Q: How does the starting minibinder sit on its target, a bacterial ribonucleoside-diphosphate reductase?
Target sequence: MHAIIYTKPNCPKCRLTDARLSMPHTTRLATDDDYTRFRAKGYQSMPVVQVYRGGTVVDEWSDLQVDSINRWNHA
Starting binder: QFFQKMLDEFFRTPGMSPRERKKIYNLFLLMMKEMIDAQEEMEDAGGAAVKKAWAEIFEKFLKKLKKKVKLSESKIKALRKKFYEKLAKQ

Modelled complex:
Amino acid sequence: MHAIIYTKPNCPKCRLTDARLSMPHTTRLATDDDYTRFRAKGYQSMPVVQVYRGGTVVDEWSDLQVDSINRWNHA
Amino acid sequence: QFFQKMLDEFFRTPGMSPRERKKIYNLFLLMMKEMIDAQEEMEDAGGAAVKKAWAEIFEKFLKKLKKKVKLSESKIKALRKKFYEKLAKQ
């Protein structure tokens, strides 16, 4: 499984999520299209994290979510 | 930055178990989120208002910390001293 962390410039919560999440992941600066999709889902705060299994999103959250991070860190 | 350096010093304190460190780190992440959110909400309010909000958030963190882990009063005192020293330099 692999996670994508969507970020924005100057984002302390993105940096904390990146540093704390121990599962395989990459970061990507969100594009305008990404923001449009995320707002349509009701997400209003960065980061947005999507966890993939074989091309399917199996978990997703926005903002700094300690419980979501711990779920993937075997907490 | 400021809070991460403070927490790194705290984690160097001998006698803390790995389970206690994990609980503290989770509480620290929640505190950091609240402090970041407060700073973003108060960007026009000036430094004194942010420092007051950060102090209130830190004291809430200490209350939660004392409920979840067995820490000596000397460790709590040291953590409080370090936090307020760093806050005064902001």
């Amino acid at each position: 499984m692999h996670a994508i962390i969507y970020t924005k410039p100057n984002c302390p919560k993105c940096r904390l999520t990146d540093a704390r999440l121990s599962m395989p992941h990459t970061t990507r600066l969100a594009t305008d299209d990404d923001y449009t999709r995320f707002r349509a889902k009701g997400y209003q705060s960065m980061p947005v994290v999507q966890v993939y299994r074989g091309g399917t999103v199996v978990d997703e959250w926005s903002d700094l979510q300690v419980d979501s991070i711990n779920r993937w860190n075997h907490a | 930055q400021f809070f991460q350096k403070m927490l790194d010093e705290f984690f160097r304190t001998p006698g803390m178990s790995p389970r206690e460190r994990k609980k503290i780190y989770n509480l620290f992440l929640l505190m950091m989120k609240e402090m970041i959110d407060a700073q973003e909400e108060m960007e026009d309010a000036g430094g004194a208002a942010v420092k007051k909000a950060w102090a209130e958030i830190f004291e809430k963190f200490l209350k939660k910390l004392k409920k979840k882990v067995k820490l000596s009063e000397s460790k709590i005192k040291a953590l409080r001293k370090k936090f307020y020293e760093k806050l005064a330099k902001q």

A: The structures here are models, so every effect on binding is a prediction rather than a measurement. The binder's helix 2 forms the interface. Its Y25 and L29 lie against target R20, while N26, L29 and L30 cover target V66, and N26 hydrogen-bonds to target N70. Further along, binder M32 meets target L16, K33 meets target L64, and I36 rests on target P12 and K13. Binder D37 forms a salt bridge with K13 but lies near the target's like-charged D63.

Q: What does L29S do to the binder?

A: It brings a large predicted loss. Leucine touches target V66 and R20, whereas the serine mutant has no reliable placement. A small polar side chain probably cannot cover valine and the hydrocarbon stem of arginine.

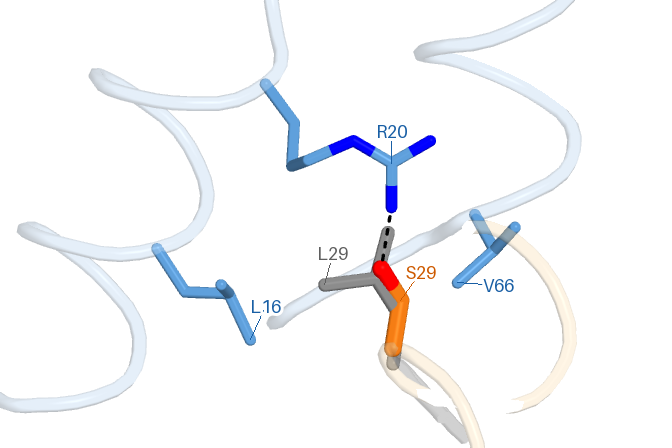
L29S beside target L16, R20 and V66, with the old side chain gray, the new one orange and target residues blue. These views use one predicted model apiece and draw its polar contacts as dashes; the text counts only contacts that most of the models share.

Q: What about L7Y with K75L?

A: The prediction is essentially unchanged. Neither binder L7, in helix 1, nor K75, in helix 4, has a steady target contact. Y7 only grazes target L16, and L75 makes no lasting contact.

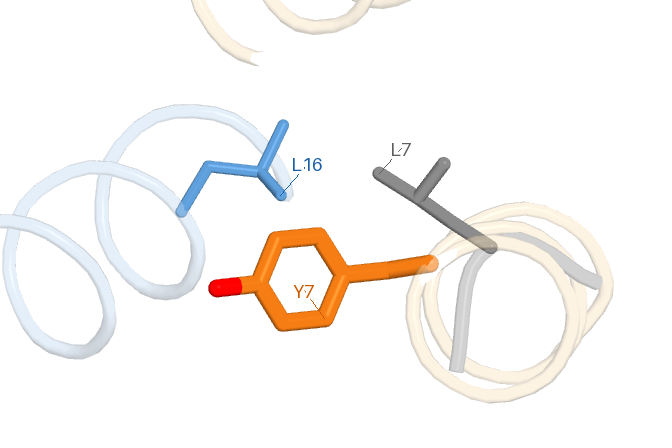
L7Y near target L16, with the old binder laid onto the new pose.

Q: And Y25F with L29W?

A: This pair is computed to be unfavorable. Both original residues lean on target R20, but the mutant cannot be placed with confidence. Tryptophan may be too bulky at 29, though the lost hydroxyl at 25 could also matter.

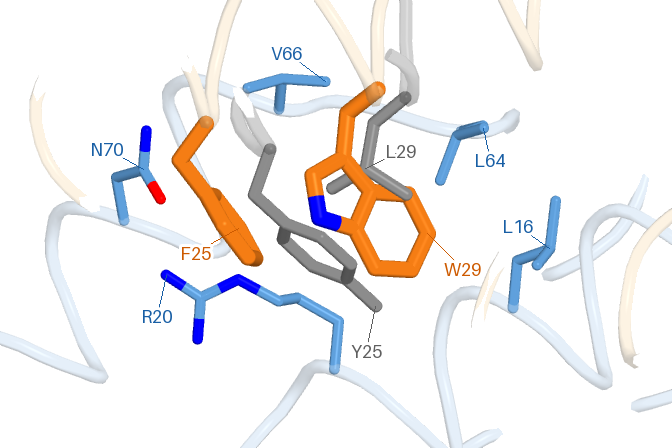
L29W and Y25F with target L16, R20, L64, V66 and N70.

Q: Suppose the aromatics are Y25W and L29F?

A: The result is computed to be neutral. W25 keeps the contact with target R20, and F29 reaches target L16 and L64 as well as R20 and V66. Binder F3 and L7 also meet target P12 and L16, respectively. The rings fit, but broader contact earns no advantage.

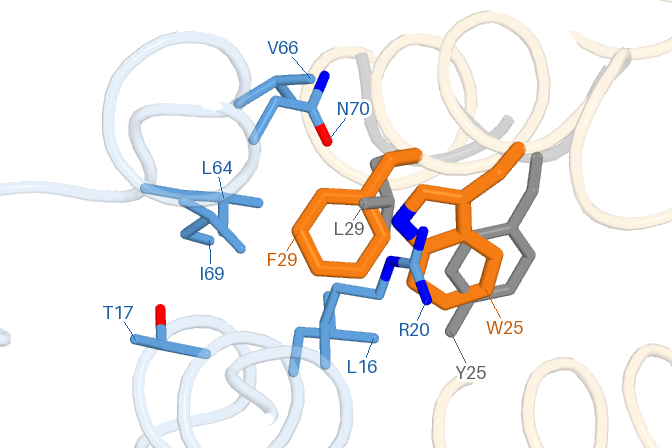
L29F and Y25W among target residues including L16, R20, L64 and V66.

Q: How does L29A with I36L fare?

A: It is computed to be strongly unfavorable. With no dependable pose, neither L29's contacts with target R20 and V66 nor I36's with P12 and K13 can be traced. Shrinking 29 is a plausible cause, given the serine result, but I36L may contribute.

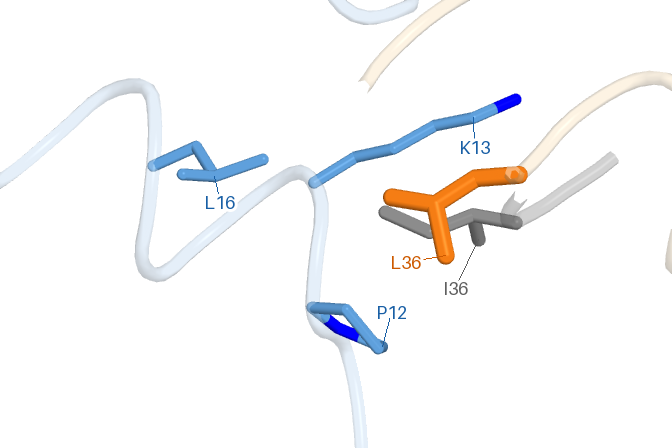
I36L beside target P12, K13 and L16.

Q: What happens with N26F and K33P?

A: A large loss is predicted, and the mutant finds no convincing pose. Phenylalanine cannot reproduce N26's hydrogen bond to target N70. Proline replaces a lysine that touches target L64, and it tends to disrupt helices. Either change could be responsible.

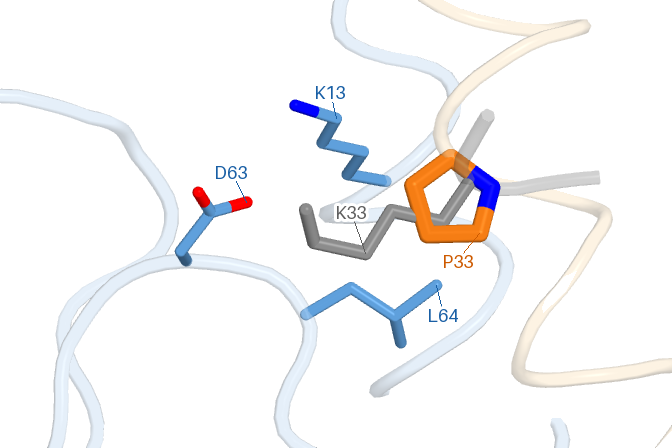
K33P near target K13, D63 and L64.

Q: What about I36V alone?

A: That is a predicted loss. Valine still touches target P12 and K13, and binder E40 gains a salt bridge to K13. The contacts do not explain the decline, although the shorter side chain may fill the space less well.

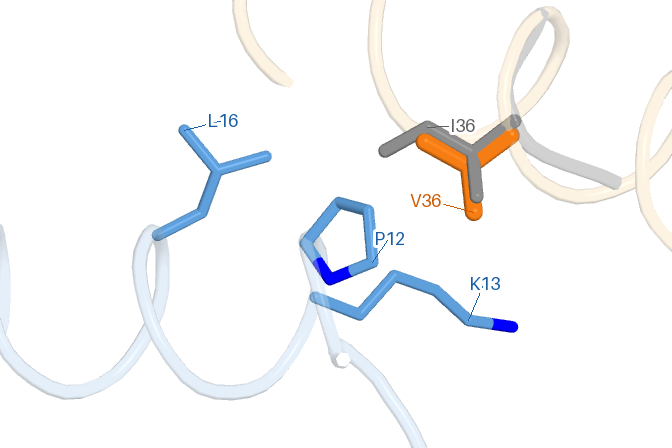
I36V against target P12, K13 and L16.

Q: And L7Y by itself?

A: It makes no appreciable predicted difference. Neither leucine nor tyrosine holds a target contact here, so the starting design remains the running best.

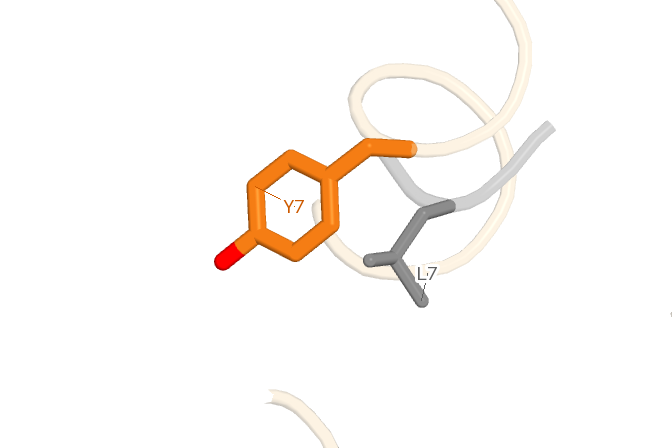
L7Y, with no target residue close enough to be drawn.

Q: What comes of Q1D with Y25I?

A: The pair is computed to be favorable and becomes the running best. Binder Q1, in the terminal loop, has no steady partner, whereas D1 lies against target R15 and forms a salt bridge. I25 preserves the contact with target R20. The charge pairing may help, but the mutations are not separated.

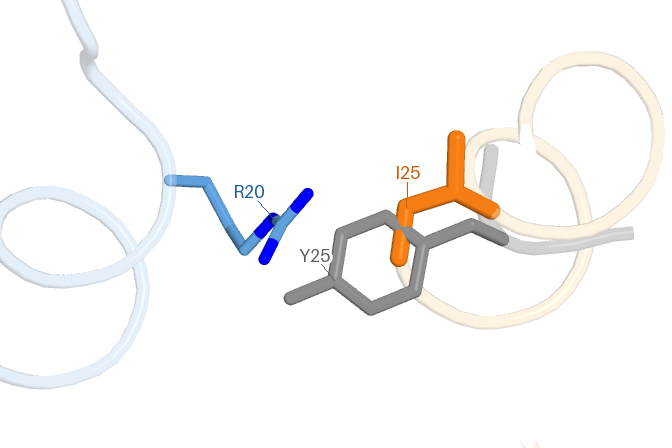
Y25I beside target R20.

Q: On that design, what does L29Q do?

A: The predicted loss is large. Leucine's contacts with target R20 and V66 give way to an uncertain placement. Glutamine is close to leucine in size, which suggests that this position needs nonpolar character as well as volume.

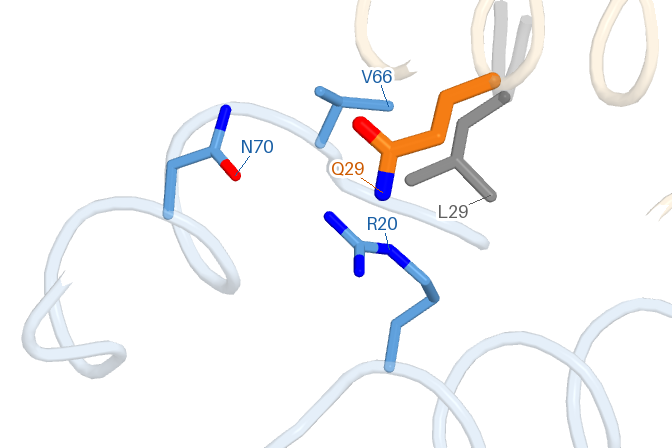
L29Q with target R20, V66 and N70.

Q: How about I25V?

A: The computed outcome is about level. Valine only brushes target R20, where isoleucine sits against it, and binder K22 gains a hydrogen bond to target H74. Close contact at 25 seems dispensable, unless that bond compensates.

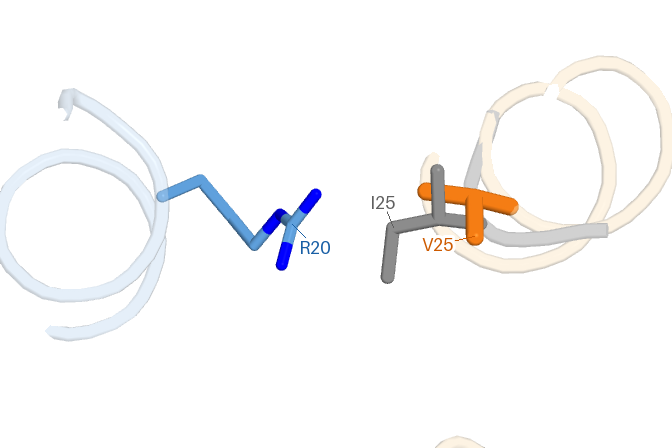
I25V next to target R20.

Q: And I25R?

A: This is also computed to be neutral. Nonpolar contact with target R20 is replaced by a nearby positive charge, with no evident cost. Perhaps the flexible arginine can turn toward solvent. The running best keeps I25.

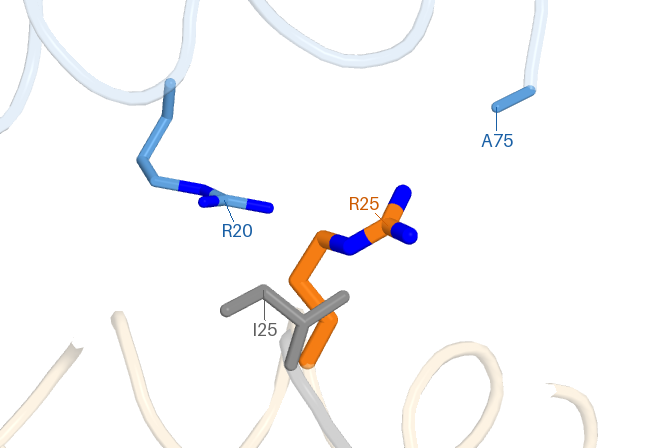
I25R near target R20 and A75.

Q: What does I36Y give?

A: It gives a predicted loss. Tyrosine still contacts target P12 and K13, while target D63 gains a salt bridge with binder K33 and a like-charged neighbor in binder D37. Since valine also falls short, the fit at 36 may depend on isoleucine's particular size and shape.

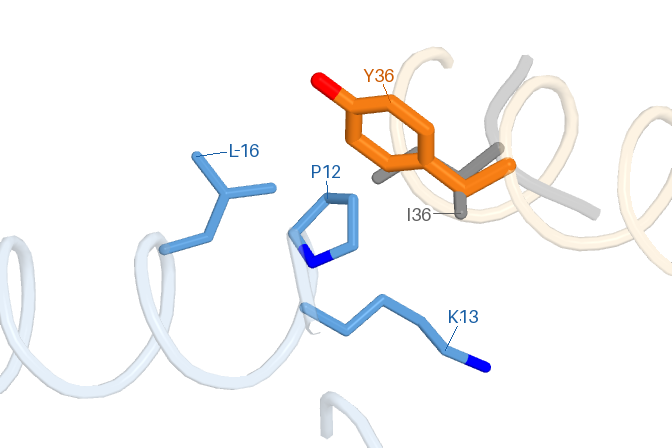
I36Y against target P12, K13 and L16.

Q: What about K22N with L30R?

A: Together they yield a predicted gain and become the running best. Binder K22 has no steady contact, and N22 just grazes target H74. R30 keeps leucine's contact with target V66 and adds a salt bridge to target D67, a job suited to a long stem with a charged tip. Binder K33 also leaves the like-charged target K13, though binder D37 approaches target D63. The new bridge is an appealing explanation, but neither mutation is tested alone.

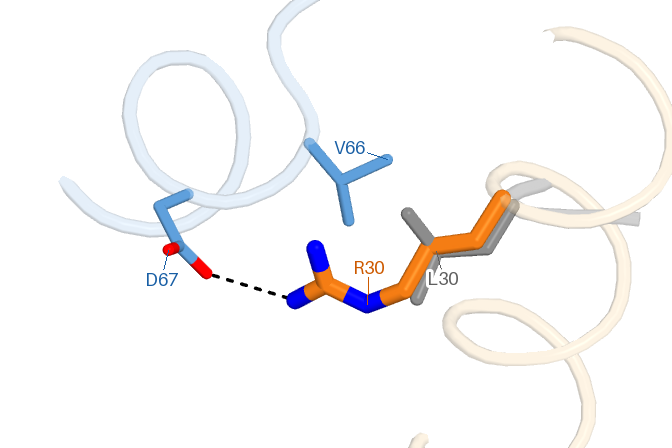
L30R beside target V66 and D67.

Q: What does L7Y do in this background?

A: Here it is computed to be favorable, and it is carried forward. Binder L7 now skims target L16, and the larger tyrosine makes firm contact there. The same mutation is neutral on the starting design, so the intervening changes may position helix 1 where a ring can reach.

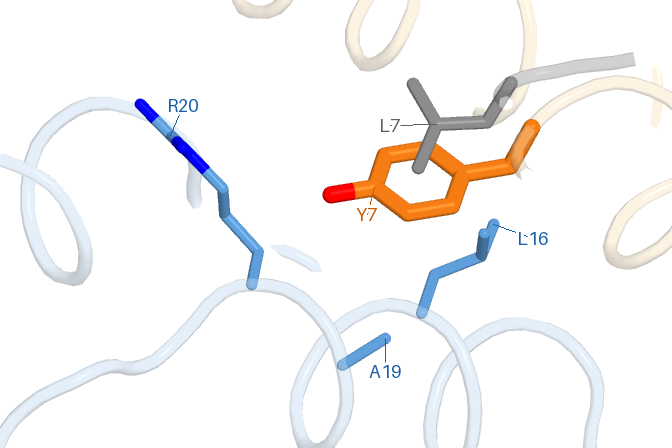
L7Y with target L16, A19 and R20.

Q: And M32A?

A: The mutant shows a predicted gain and becomes the running best. Alanine retains only a trace of methionine's contact with target L16, and binder K33 loses its contact with target L64. However, binder Y7 now lies against target R20, and binder N26 hydrogen-bonds to it. Removing bulk may let these neighbors settle more closely.

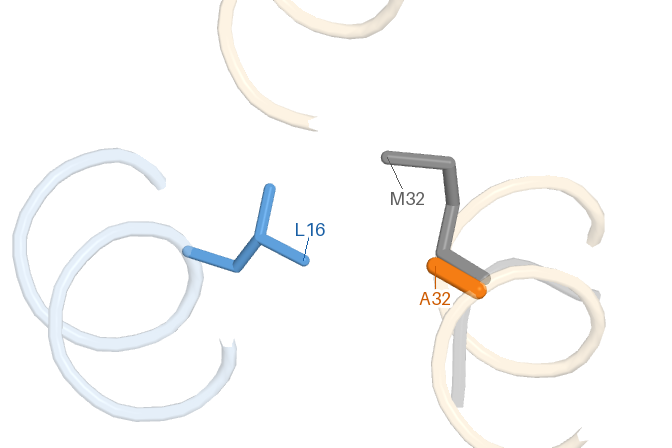
M32A beside target L16.

Q: Which design is best overall?

A: It is the one combining Q1D, L7Y, K22N, Y25I, L30R and M32A, with a large predicted gain over the start and a confidently modeled interface.
Final binder: DFFQKMYDEFFRTPGMSPRERNKIINLFLRMAKEMIDAQEEMEDAGGAAVKKAWAEIFEKFLKKLKKKVKLSESKIKALRKKFYEKLAKQ

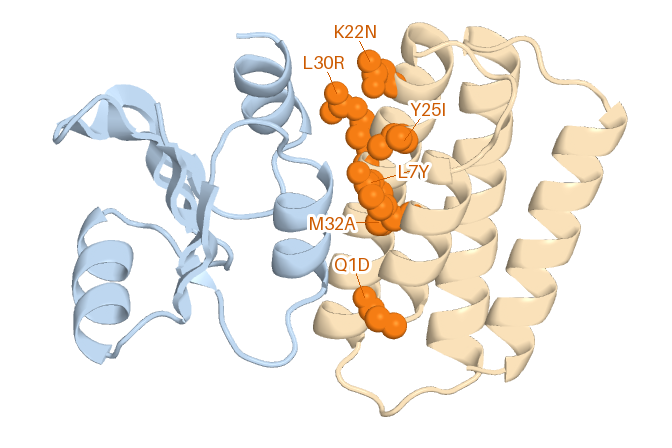
The whole final complex, with the target pale blue, the binder pale orange and side chains that differ from the start as orange spheres.

Q: What does this target want from a binder?

A: The predictions favor nonpolar cover over target L16, V66 and the stem of R20. Binder L29 touches all of them in the final model. Serine or glutamine there brings a large predicted loss, while phenylalanine is tolerated alongside W25. From helix 1, binder F3 meets target L16, and Y7 spans L16, A19 and R20, although tyrosine helps only in the later background. A small alanine is preferred to methionine at binder 32, and isoleucine to valine or tyrosine at 36, over target P12 and K13.

Polar partners surround this core. Binder N22 and N26 hydrogen-bond to target R20, and binder R30, K33 and D37 form salt bridges with target D67, D63 and K13, respectively, though K33 and D37 each also lie near a like charge. Binder D1's bridge to target R15 is absent from the final model, so its value is uncertain. Position 25 is permissive, accepting isoleucine, valine or arginine. The predictions argue against a polar residue at 29, against resizing 36 and, less certainly, against proline within helix 2.